# Mutations in an antibody Fv against an Acinetobacter phage protein

The target is a phage protein from Acinetobacter: MKIKEGGGMEDNKLEPTEIVRGEMGTWTHPVYSKYMNEHLENEEYVSREEWEKFRNHFGVDVVMFWMESSVNSDDWEIMMDDCDITKWDPIAPNGFFLIDINFSEDDAYAIFARNKYESEVA

The starting Fv, numbered sequentially along each chain, is: VH: QVQLVQSGAEVKKPGSSVKVSCKASGYKFTSYAVHWVRQAPGQGLEWIGVIDSEDGKTAYNQKFKGRATITADKSTSTAYMELSSLRSEDTAVYYCARSRRFFGDLSAEFSVWGQGTLVTVSS VL: QIQLTQSPSSLSASVGDRVTITCSASSSVDDIYWYQQKPGKAPKAWIYKFGILASGVPSRFSGSGSGTDYTLTISSLQPEDFATYYCQQDEDDPLTFGGGTKVEIK

Backbone model:
Amino acid sequence: MKIKEGGGMEDNKLEPTEIVRGEMGTWTHPVYSKYMNEHLENEEYVSREEWEKFRNHFGVDVVMFWMESSVNSDDWEIMMDDCDITKWDPIAPNGFFLIDINFSEDDAYAIFARNKYESEVA
Amino acid sequence: QVQLVQSGAEVKKPGSSVKVSCKASGYKFTSYAVHWVRQAPGQGLEWIGVIDSEDGKTAYNQKFKGRATITADKSTSTAYMELSSLRSEDTAVYYCARSRRFFGDLSAEFSVWGQGTLVTVSS
Amino acid sequence: QIQLTQSPSSLSASVGDRVTITCSASSSVDDIYWYQQKPGKAPKAWIYKFGILASGVPSRFSGSGSGTDYTLTISSLQPEDFATYYCQQDEDDPLTFGGGTKVEIK
């Protein structure tokens, strides 16, 4: 397929970038944010099909960490009560980089991506 | 705090039905999906199906489609699994387990499990 | 459907031993999950995809593999590691689990 020739908008590459978490500890990768705003139209649910399109579009693997599953319950309650996840520092798996760390309605999460082409080059 | 509490053990005759409940507490029920998994004595785990507790959509393992019915009641934060036409091979511990409903296939992990409900089917 | 075959079905080892459990998928998956189950208890999430340990899981546990072949390793077996371990795939419906590997301490 000809990438970026179809007369449509040119998508930026999804690559590691500087992470500057906000006052409450949230951060979203600008390329990821742009893609999601353009393709989800304010839906609160990201379907399996939408994730497959995302992974194929950028050529990445994706993994998600939930804070409730990652920290002890006392720390989780404090961070959720304070609406402040600055102390939560989830570690990216080998070869992955952060693309989103944010609140959901009832928890906080971190999403990581890894470039498939680089992981497949031996 | 986050808990799934299931109804008590049941003894059933072949051909009858059983309905197991799974009451959630400590989290917003409609933000998650509820799965049902069973484990026959001395054997492994078998996925039955899932319900999205917000919109009520379900998916079933084909093996149980037609016999299993999974429902949810938002007002009581309770999911149910009913299995009909019971046979002796349906004797198992039935578990409910929670997964996230957001982010599609990224959230299929079963992070919180109920304590299990033993269903014994014998004549 | 994707079948997961675990090996061995059971093993017995001494405290301090390195233990390796395998999970083979009938077709390629991105990665798998691992669960620990102790007798009379529900399973617990143990290792998430890509080798990520669940909260509270000791660092002696690790998960690795790709394609169809995956392993769970305990670098130095401890008495509290007595349990049955299950792998699980979510690549294709129905979701399936491996048959389990029972780890016994000598």
């Amino acid at each position: 397929m000809k990438i970026k020739e179809g007369g449509g908008m040119e998508d930026n590459k999804l690559e590691p970038t500087e992470i500057v978490r906000g006052e409450m500890g949230t951060w979203t990768h600008p390329v990821y944010s742009k893609y999601m705003n353009e393709h989800l139209e304010n839906e609160e649910y990201v379907s399996r099909e939408e994730w497959e399109k995302f992974r194929n579009h950028f050529g990445v693997d994706v993994v998600m960490f939930w804070m409730e599953s990652s920290v002890n319950s006392d720390d989780w309650e404090i961070m959720m009560d304070d609406c402040d996840i600055t102390k939560w520092d989830p570690i990216a798996p080998n070869g992955f980089f952060l693309i989103d760390i944010n609140f959901s309605e009832d928890d906080a999460y971190a999403i990581f991506a890894r470039n498939k082409y680089e992981s497949e080059v031996a | 705090q986050v808990q799934l509490v299931q109804s008590g053990a049941e003894v059933k005759k072949p051909g009858s039905s059983v309905k197991v409940s799974c009451k959630a507490s400590g989290y917003k029920f409609t933000s998650y999906a509820v799965h049902w998994v069973r484990q026959a004595p001395g054997q492994g785990l078998e996925w039955i199906g899932v319900i999205d507790s917000e919109d009520g959509k379900t998916a079933y393992n084909q093996k149980f489609k037609g016999r299993a019915t999974i429902t949810a009641d938002k007002s009581t934060s309770t999911a149910y699994m009913e299995l009909s036409s019971l046979r002796s091979e349906d004797t198992a511990v039935y578990y409910c387990a929670r997964s996230r409903r957001f982010f599609g296939d990224l959230s299929a992990e079963f992070s919180v499990w109920g304590q299990g409900t033993l269903v014994t089917v014998s004549s | 459907q994707i079948q997961l075959t675990q090996s061995p079905s059971s093993l017995s080892a001494s405290v301090g031993d390195r233990v390796t459990i395998t999970c083979s998928a009938s077709s390629s998956v991105d990665d798998i999950y691992w669960y620990q189950q102790k007798p009379g208890k529900a399973p617990k999430a143990w290792i998430y995809k890509f080798g990520i340990l669940a909260s509270g899981v000791p660092s002696r546990f690790s998960g690795s593999g790709s394609g169809t072949d995956y392993t769970l390793t305990i670098s130095s077996l401890q008495p509290e590691d007595f349990a049955t371990y299950y792998c699980q795939q979510d690549e294709d419906d129905p979701l399936t689990f491996g048959g389990g590997t029972k780890v016994e301490i000598k």

All structures and binding effects described here are computed predictions, not measurements.

## Heavy-chain R100S

Heavy-chain R100, in CDR-H3, rests against target W66 and forms salt bridges with target E68 and D107. With serine in its place, the Fv is expected to be a weaker binder, and the starting design remains the parent sequence, the best so far. The variant cannot be placed reliably on the target. Short, neutral serine probably replaces neither the charge pairing nor the packing.

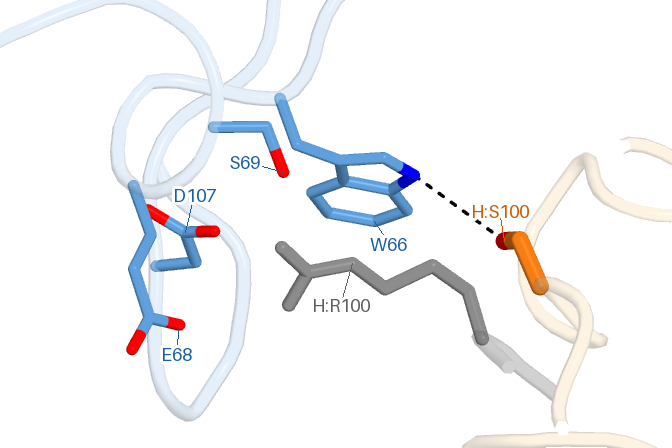
Heavy-chain R100S, with the old side chain gray, the new one orange, and target W66, E68, S69 and D107 blue. These views use one predicted model apiece and draw its polar contacts as dashes; only those that persist from model to model count as bonds in the text.

## Heavy-chain R100W+F102M

Tryptophan now replaces the same arginine, while methionine replaces heavy-chain F102, which has no lasting contact with the target. The prediction is a weaker binder, and neither mutation is kept. The binding geometry is uncertain. Tryptophan could in principle stack on target W66, but it offers the neighboring carboxylates no positive charge, which may explain the loss.

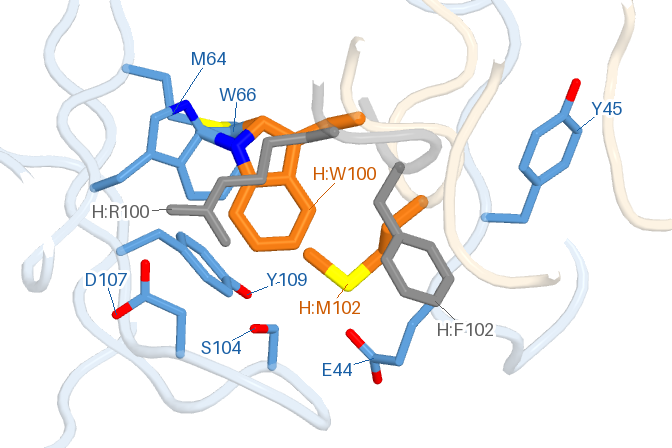
Heavy-chain R100W+F102M with target E44, Y45, M64, W66, S104, D107 and Y109.

## Heavy-chain Y32F+F103G

Heavy-chain Y32, in CDR-H1, only grazes target E68, D106 and D107, whereas heavy-chain F103, in CDR-H3, lies against target W51, M64 and I111. Removing the hydroxyl of one and the side chain of the other is expected to give a stronger binder, which becomes the parent sequence.

The new phenylalanine brushes target E68, and the glycine lightly touches target S47 and R48. These contacts do not explain the gain. Glycine may let the loop settle differently, but neither mutation is tested alone.

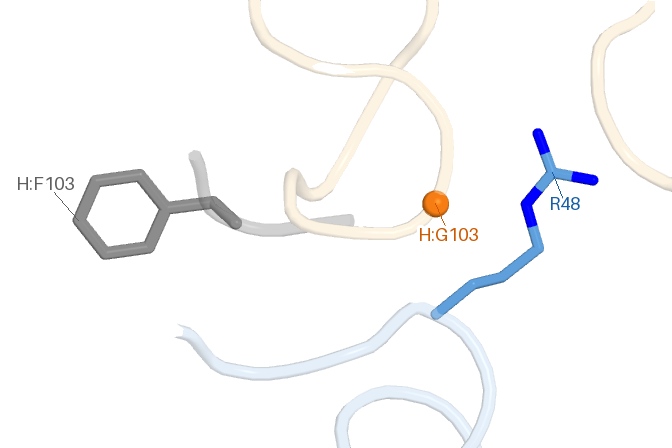
Heavy-chain F103G near target R48, with the earlier binder superimposed on the new pose.

## Heavy-chain L106Y + light-chain F50R

Heavy-chain L106, in CDR-H3, contacts target W51, V62 and M64, and light-chain F50, in CDR-L2, covers target D61, V63 and F96. The double mutant is expected to be a weaker binder and is set aside.

The Fv shifts on the target. The tyrosine hydrogen-bonds to target R48, and the arginine scarcely reaches target F65. Heavy-chain F102 picks up target W51 and I111, but light-chain I52 leaves target V63 and P93. A charge may be unwelcome on this largely nonpolar patch, although the tyrosine could also be responsible.

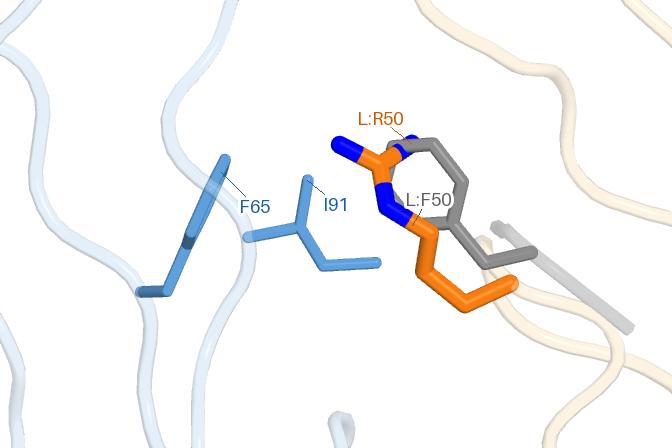
Light-chain F50R near target F65 and I91, with the earlier binder superimposed on the new pose.

## Heavy-chain R100N

In the current parent sequence, heavy-chain R100 still lies on target W66 and pairs with target E68 and D107. Asparagine is expected to make the Fv a weaker binder, so arginine stays. No dependable pose emerges. As with serine, polarity alone seems a poor substitute for a long, positively charged side chain.

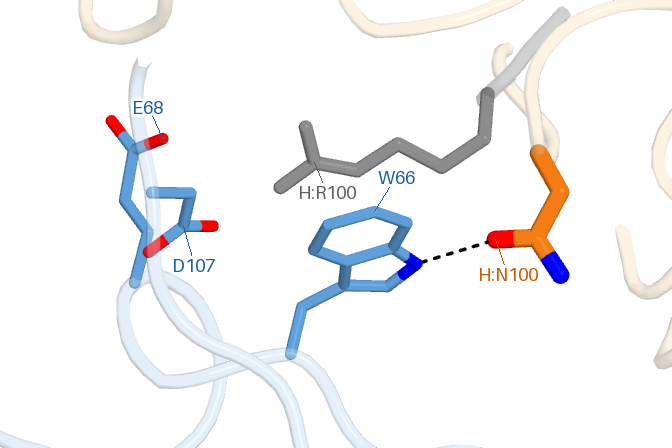
Heavy-chain R100N with target W66, E68 and D107.

## Heavy-chain R101I + light-chain F50I

Isoleucine replaces both heavy-chain R101, which leans on and hydrogen-bonds to target Y45, and light-chain F50, which sits on target D61, V63 and F96. A much weaker binder is predicted, and the pair is dropped. The model is too uncertain to assign new contacts. A branched side chain may cover the light-chain site less well than a flat ring, but that cost cannot be separated from losing the arginine.

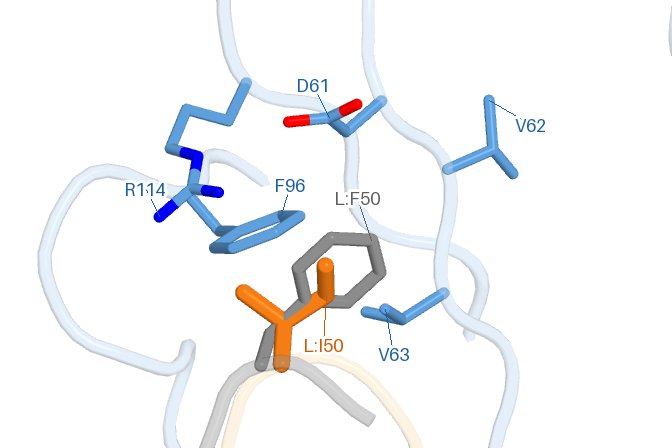
Light-chain F50I with target D61, V62, V63, F96 and R114.

## Heavy-chain R100F + light-chain D90W

This trial replaces heavy-chain R100, the partner of target W66, E68 and D107, together with light-chain D90, a CDR-L3 residue that just reaches target R48. The variant is expected to be a weaker binder and is not retained.

The phenylalanine keeps the contact with target W66, and the tryptophan meets target R48 through packing and a backbone hydrogen bond. However, the arginine's salt bridges vanish, as does the hydrogen bond from heavy-chain R101 to target Y45. Aromatic packing apparently does not compensate for the lost charge pairing.

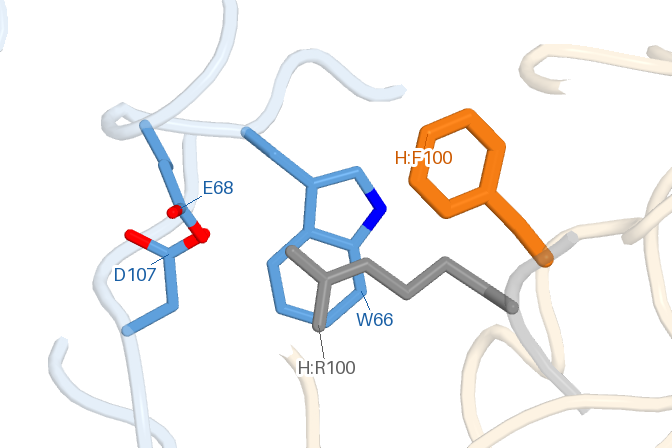
Heavy-chain R100F with target W66, E68 and D107.

## Heavy-chain F102Y

Heavy-chain F102 has no consistent partner on the target, and tyrosine adds only a hydroxyl to its ring. Predicted binding is about the same, so the parent sequence stands. The tyrosine skims target R48, while heavy-chain R101 loses its hydrogen bond to target Y45, suggesting that this bond is not essential.

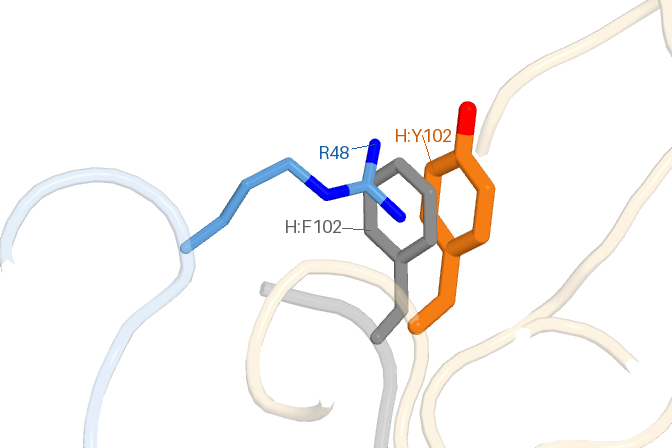
Heavy-chain F102Y beside target R48.

## Heavy-chain R100D+R101K

Aspartate reverses the charge of heavy-chain R100, which faces target W66, E68 and D107, while lysine preserves that of heavy-chain R101, which contacts target Y45. The result is expected to be a weaker binder, and both arginines stay. Although no trustworthy pose is found, repulsion between the aspartate and the target's carboxylates is a plausible cause.

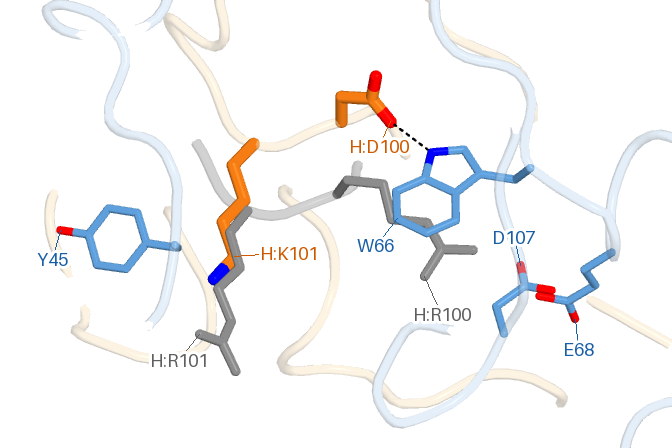
Heavy-chain R100D+R101K with target Y45, W66, E68 and D107.

## Heavy-chain D105W + light-chain A54I

Heavy-chain D105, in CDR-H3, makes only glancing contact with target V46, W51 and W66, and light-chain A54, in CDR-L2, has no stable contact. With larger, hydrophobic residues at both positions, the Fv is expected to be a much stronger binder and becomes the parent sequence.

The tryptophan lies against target R48 and W51, and the isoleucine brushes target F65 and S69. Light-chain Y48, a framework residue, now packs against target V63 and M64 and hydrogen-bonds to the latter's backbone. The gain probably reflects more buried nonpolar surface and a better-seated light chain, though this trial cannot divide the credit.

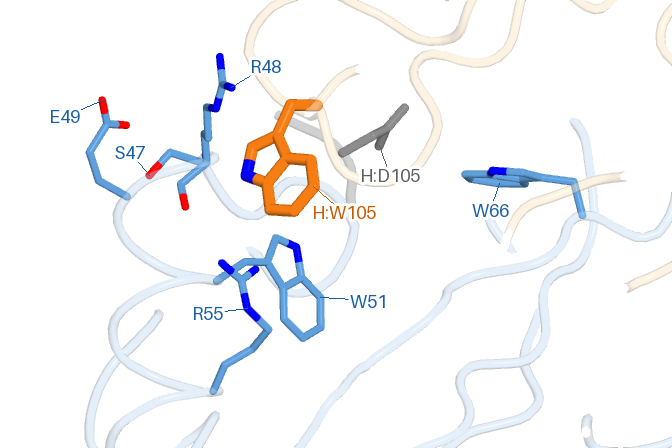
Heavy-chain D105W with target S47, R48, E49, W51, R55 and W66.

## Heavy-chain W105Y + light-chain D90S

Heavy-chain W105 rests on target R48 and W51, and light-chain D90 now makes a backbone hydrogen bond to target R48. Exchanging them for tyrosine and serine is expected to yield a much weaker binder, which is discarded.

The tyrosine contacts target W51 and R55, while the serine hardly reaches target R48. Heavy-chain G103 loses its backbone hydrogen bond with target R48, and light-chain S55 releases target V71. Either smaller side chain may loosen the fit around target R48, with effects that spread to CDR-L2.

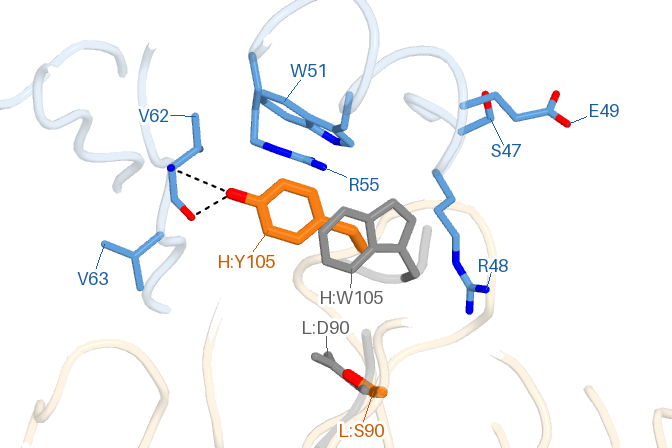
Heavy-chain W105Y + light-chain D90S with target residues including R48, W51 and R55.

## Light-chain I54T

Light-chain I54 touches target F65 and S69 only lightly. Threonine, similarly branched but smaller and polar, is expected to make a much weaker binder, so isoleucine stays.

The threonine holds no persistent contact. Light-chain S55 loses its packing against target V71 and its hydrogen bond to the backbone of target N72, and heavy-chain G103 loses its bond with target R48, although heavy-chain F102 gains target W66 and Y109. This single mutation suggests that nonpolar bulk here helps position CDR-L2, mattering more than its sparse contacts imply.

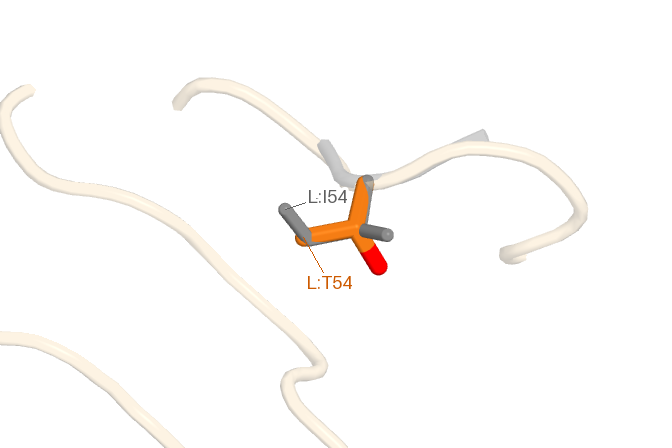
Light-chain I54T, with the earlier binder superimposed on the new pose and no target residue near enough to draw.

## Heavy-chain L106D

Heavy-chain L106 sits against target W51 and M64, and aspartate exchanges its nonpolar tip for a negative charge. The mutant is expected to be a stronger binder and is carried forward as the parent sequence.

The aspartate finds no regular partner, and the backbone bond between heavy-chain G103 and target R48 disappears, so these contacts do not account for the gain. Heavy-chain W105, however, now lies on target W51, V63 and M64. Removing the leucine may free that surface for the larger ring.

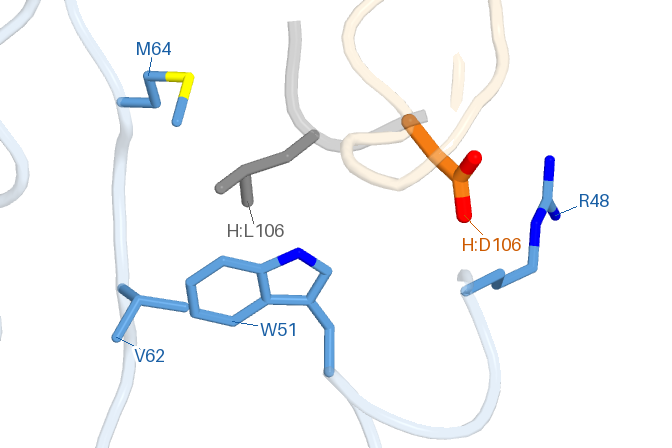
Heavy-chain L106D with target R48, W51, V62 and M64.

## Heavy-chain R100P

Proline replaces heavy-chain R100, which has kept its packing against target W66 and its salt bridges with target E68 and D107. The prediction is a much weaker binder, leaving the parent sequence unchanged. The complex has no well-defined arrangement. Besides removing the charge, proline restricts the backbone and may distort CDR-H3.

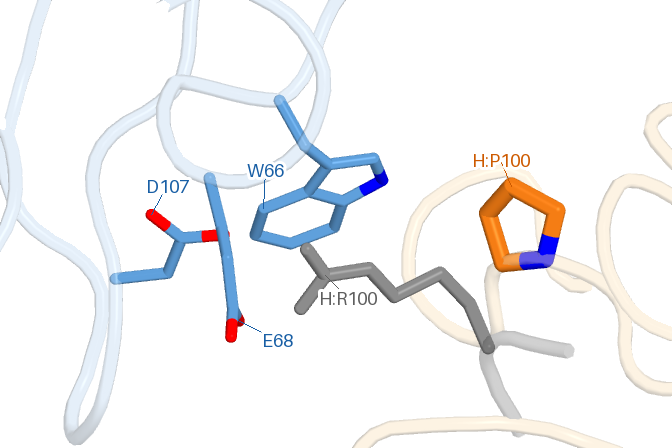
Heavy-chain R100P with target W66, E68 and D107.

## Heavy-chain W105D + light-chain I54A

These mutations restore the starting residues at heavy-chain W105, which covers target W51, V63 and M64, and light-chain I54, now settled against target F65. The reversion is expected to be a much weaker binder and is rejected.

The aspartate merely grazes target V62, and the alanine target S69. Light-chain Y48 gives up target V63 and its hydrogen bond to target M64, packing on target S69 instead, while light-chain S55 loses its bond to target N72. The hydrophobic pair again appears to support the surrounding light-chain contacts.

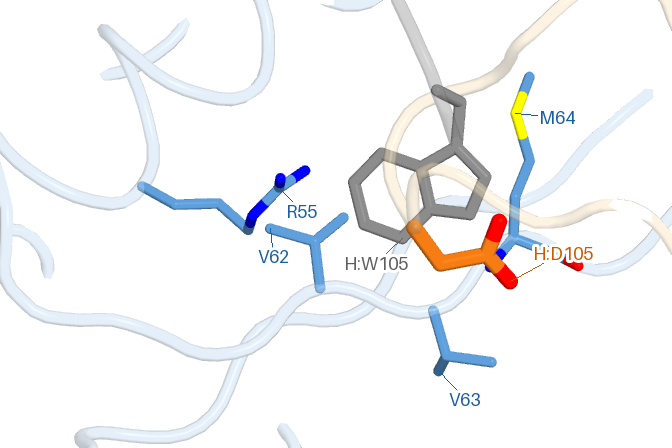
Heavy-chain W105D near target R55, V62, V63 and M64, with the earlier binder superimposed on the new pose.

## Heavy-chain S107Q

Heavy-chain S107, in CDR-H3, makes no sustained contact with the target. With the longer glutamine, the Fv is expected to be a comparable binder, and serine is retained.

The glutamine reaches target V63 and M64 and hydrogen-bonds to the latter's backbone. Heavy-chain F102 also meets target M64, and heavy-chain G103 forms a backbone hydrogen bond with target V46, but light-chain I52 leaves target V63. That loss, or the cost of desolvating an amide, may cancel the gains.

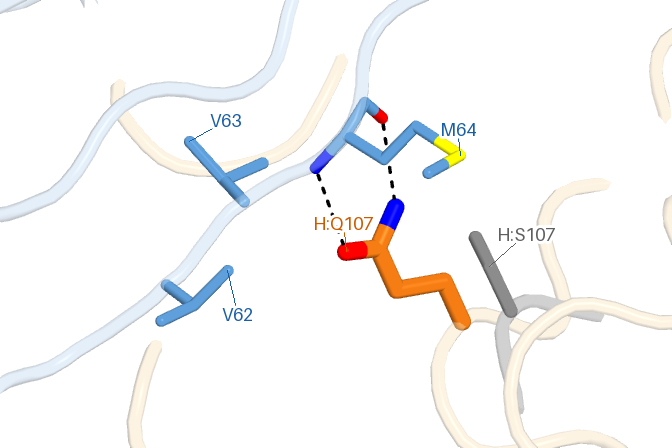
Heavy-chain S107Q with target V62, V63 and M64.

## Heavy-chain S107Q+F110L

The same glutamine is now combined with leucine at heavy-chain F110; neither original residue engages the target steadily. Binding is expected to be essentially unchanged, and the pair is not adopted.

The glutamine repeats its contacts, while the leucine finds no steady partner. Heavy-chain G103 again bonds with target V46, heavy-chain K28 packs against target E105, and heavy-chain D106 forms a salt bridge with target R55. These additions may simply replace equally favorable interactions with water.

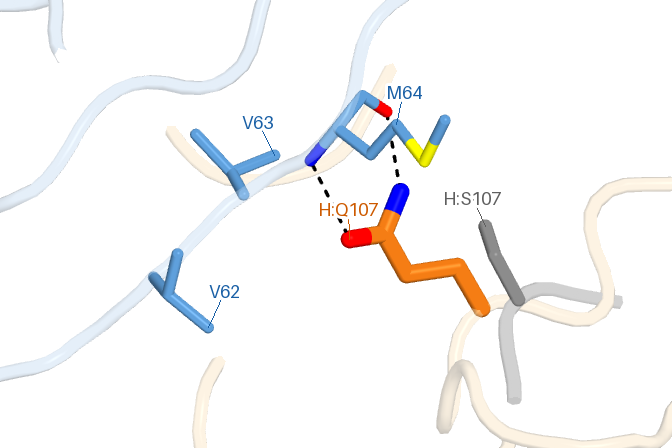
Heavy-chain S107Q in the double mutant, with target V62, V63 and M64.

## What the predictions favor

The best design carries heavy-chain Y32F+F103G+D105W+L106D and light-chain A54I. Its interface is modelled with confidence, and it is expected to be a much stronger binder than the starting Fv.

Its sequence is: VH: QVQLVQSGAEVKKPGSSVKVSCKASGYKFTSFAVHWVRQAPGQGLEWIGVIDSEDGKTAYNQKFKGRATITADKSTSTAYMELSSLRSEDTAVYYCARSRRFGGWDSAEFSVWGQGTLVTVSS VL: QIQLTQSPSSLSASVGDRVTITCSASSSVDDIYWYQQKPGKAPKAWIYKFGILISGVPSRFSGSGSGTDYTLTISSLQPEDFATYYCQQDEDDPLTFGGGTKVEIK

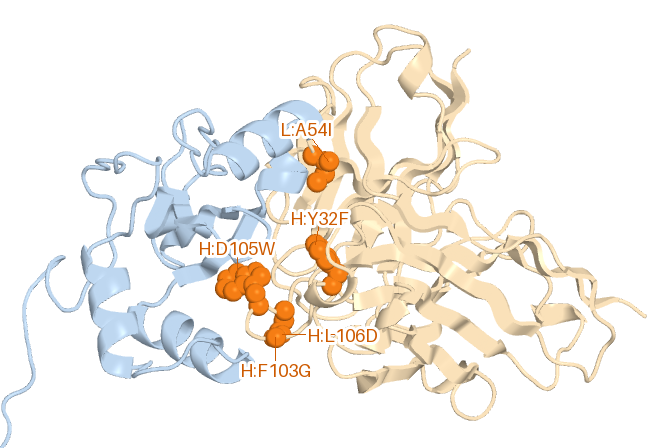
The final complex, with the target pale blue, the binder pale orange and side chains that differ from the start as orange spheres.

The predictions favor positive charge opposite the target's acidic residues. Heavy-chain R100 pairs with target E68 and D107 while lying on target W66, and every variant lacking it is expected to be a weaker binder. Heavy-chain R98 and K28, never mutated, add salt bridges to target E68 and E105, respectively.

They also favor hydrophobic bulk over target W51 and the strand from V63 to F65. Heavy-chain W105 and light-chain I54 supply it alongside light-chain Y48, F50 and I52, though only light-chain I54 is tested alone. Light-chain Y48 and S55 add hydrogen bonds to the target backbone. Bulk is not favored everywhere: the heavy chain does better with aspartate at 106, and with glycine at 103 when paired with Y32F.

The changes to avoid are a neutral or acidic residue at heavy-chain 100, a small or polar one at light-chain 54 and, on the evidence of paired mutations only, shrinking heavy-chain W105 or removing the ring of light-chain F50.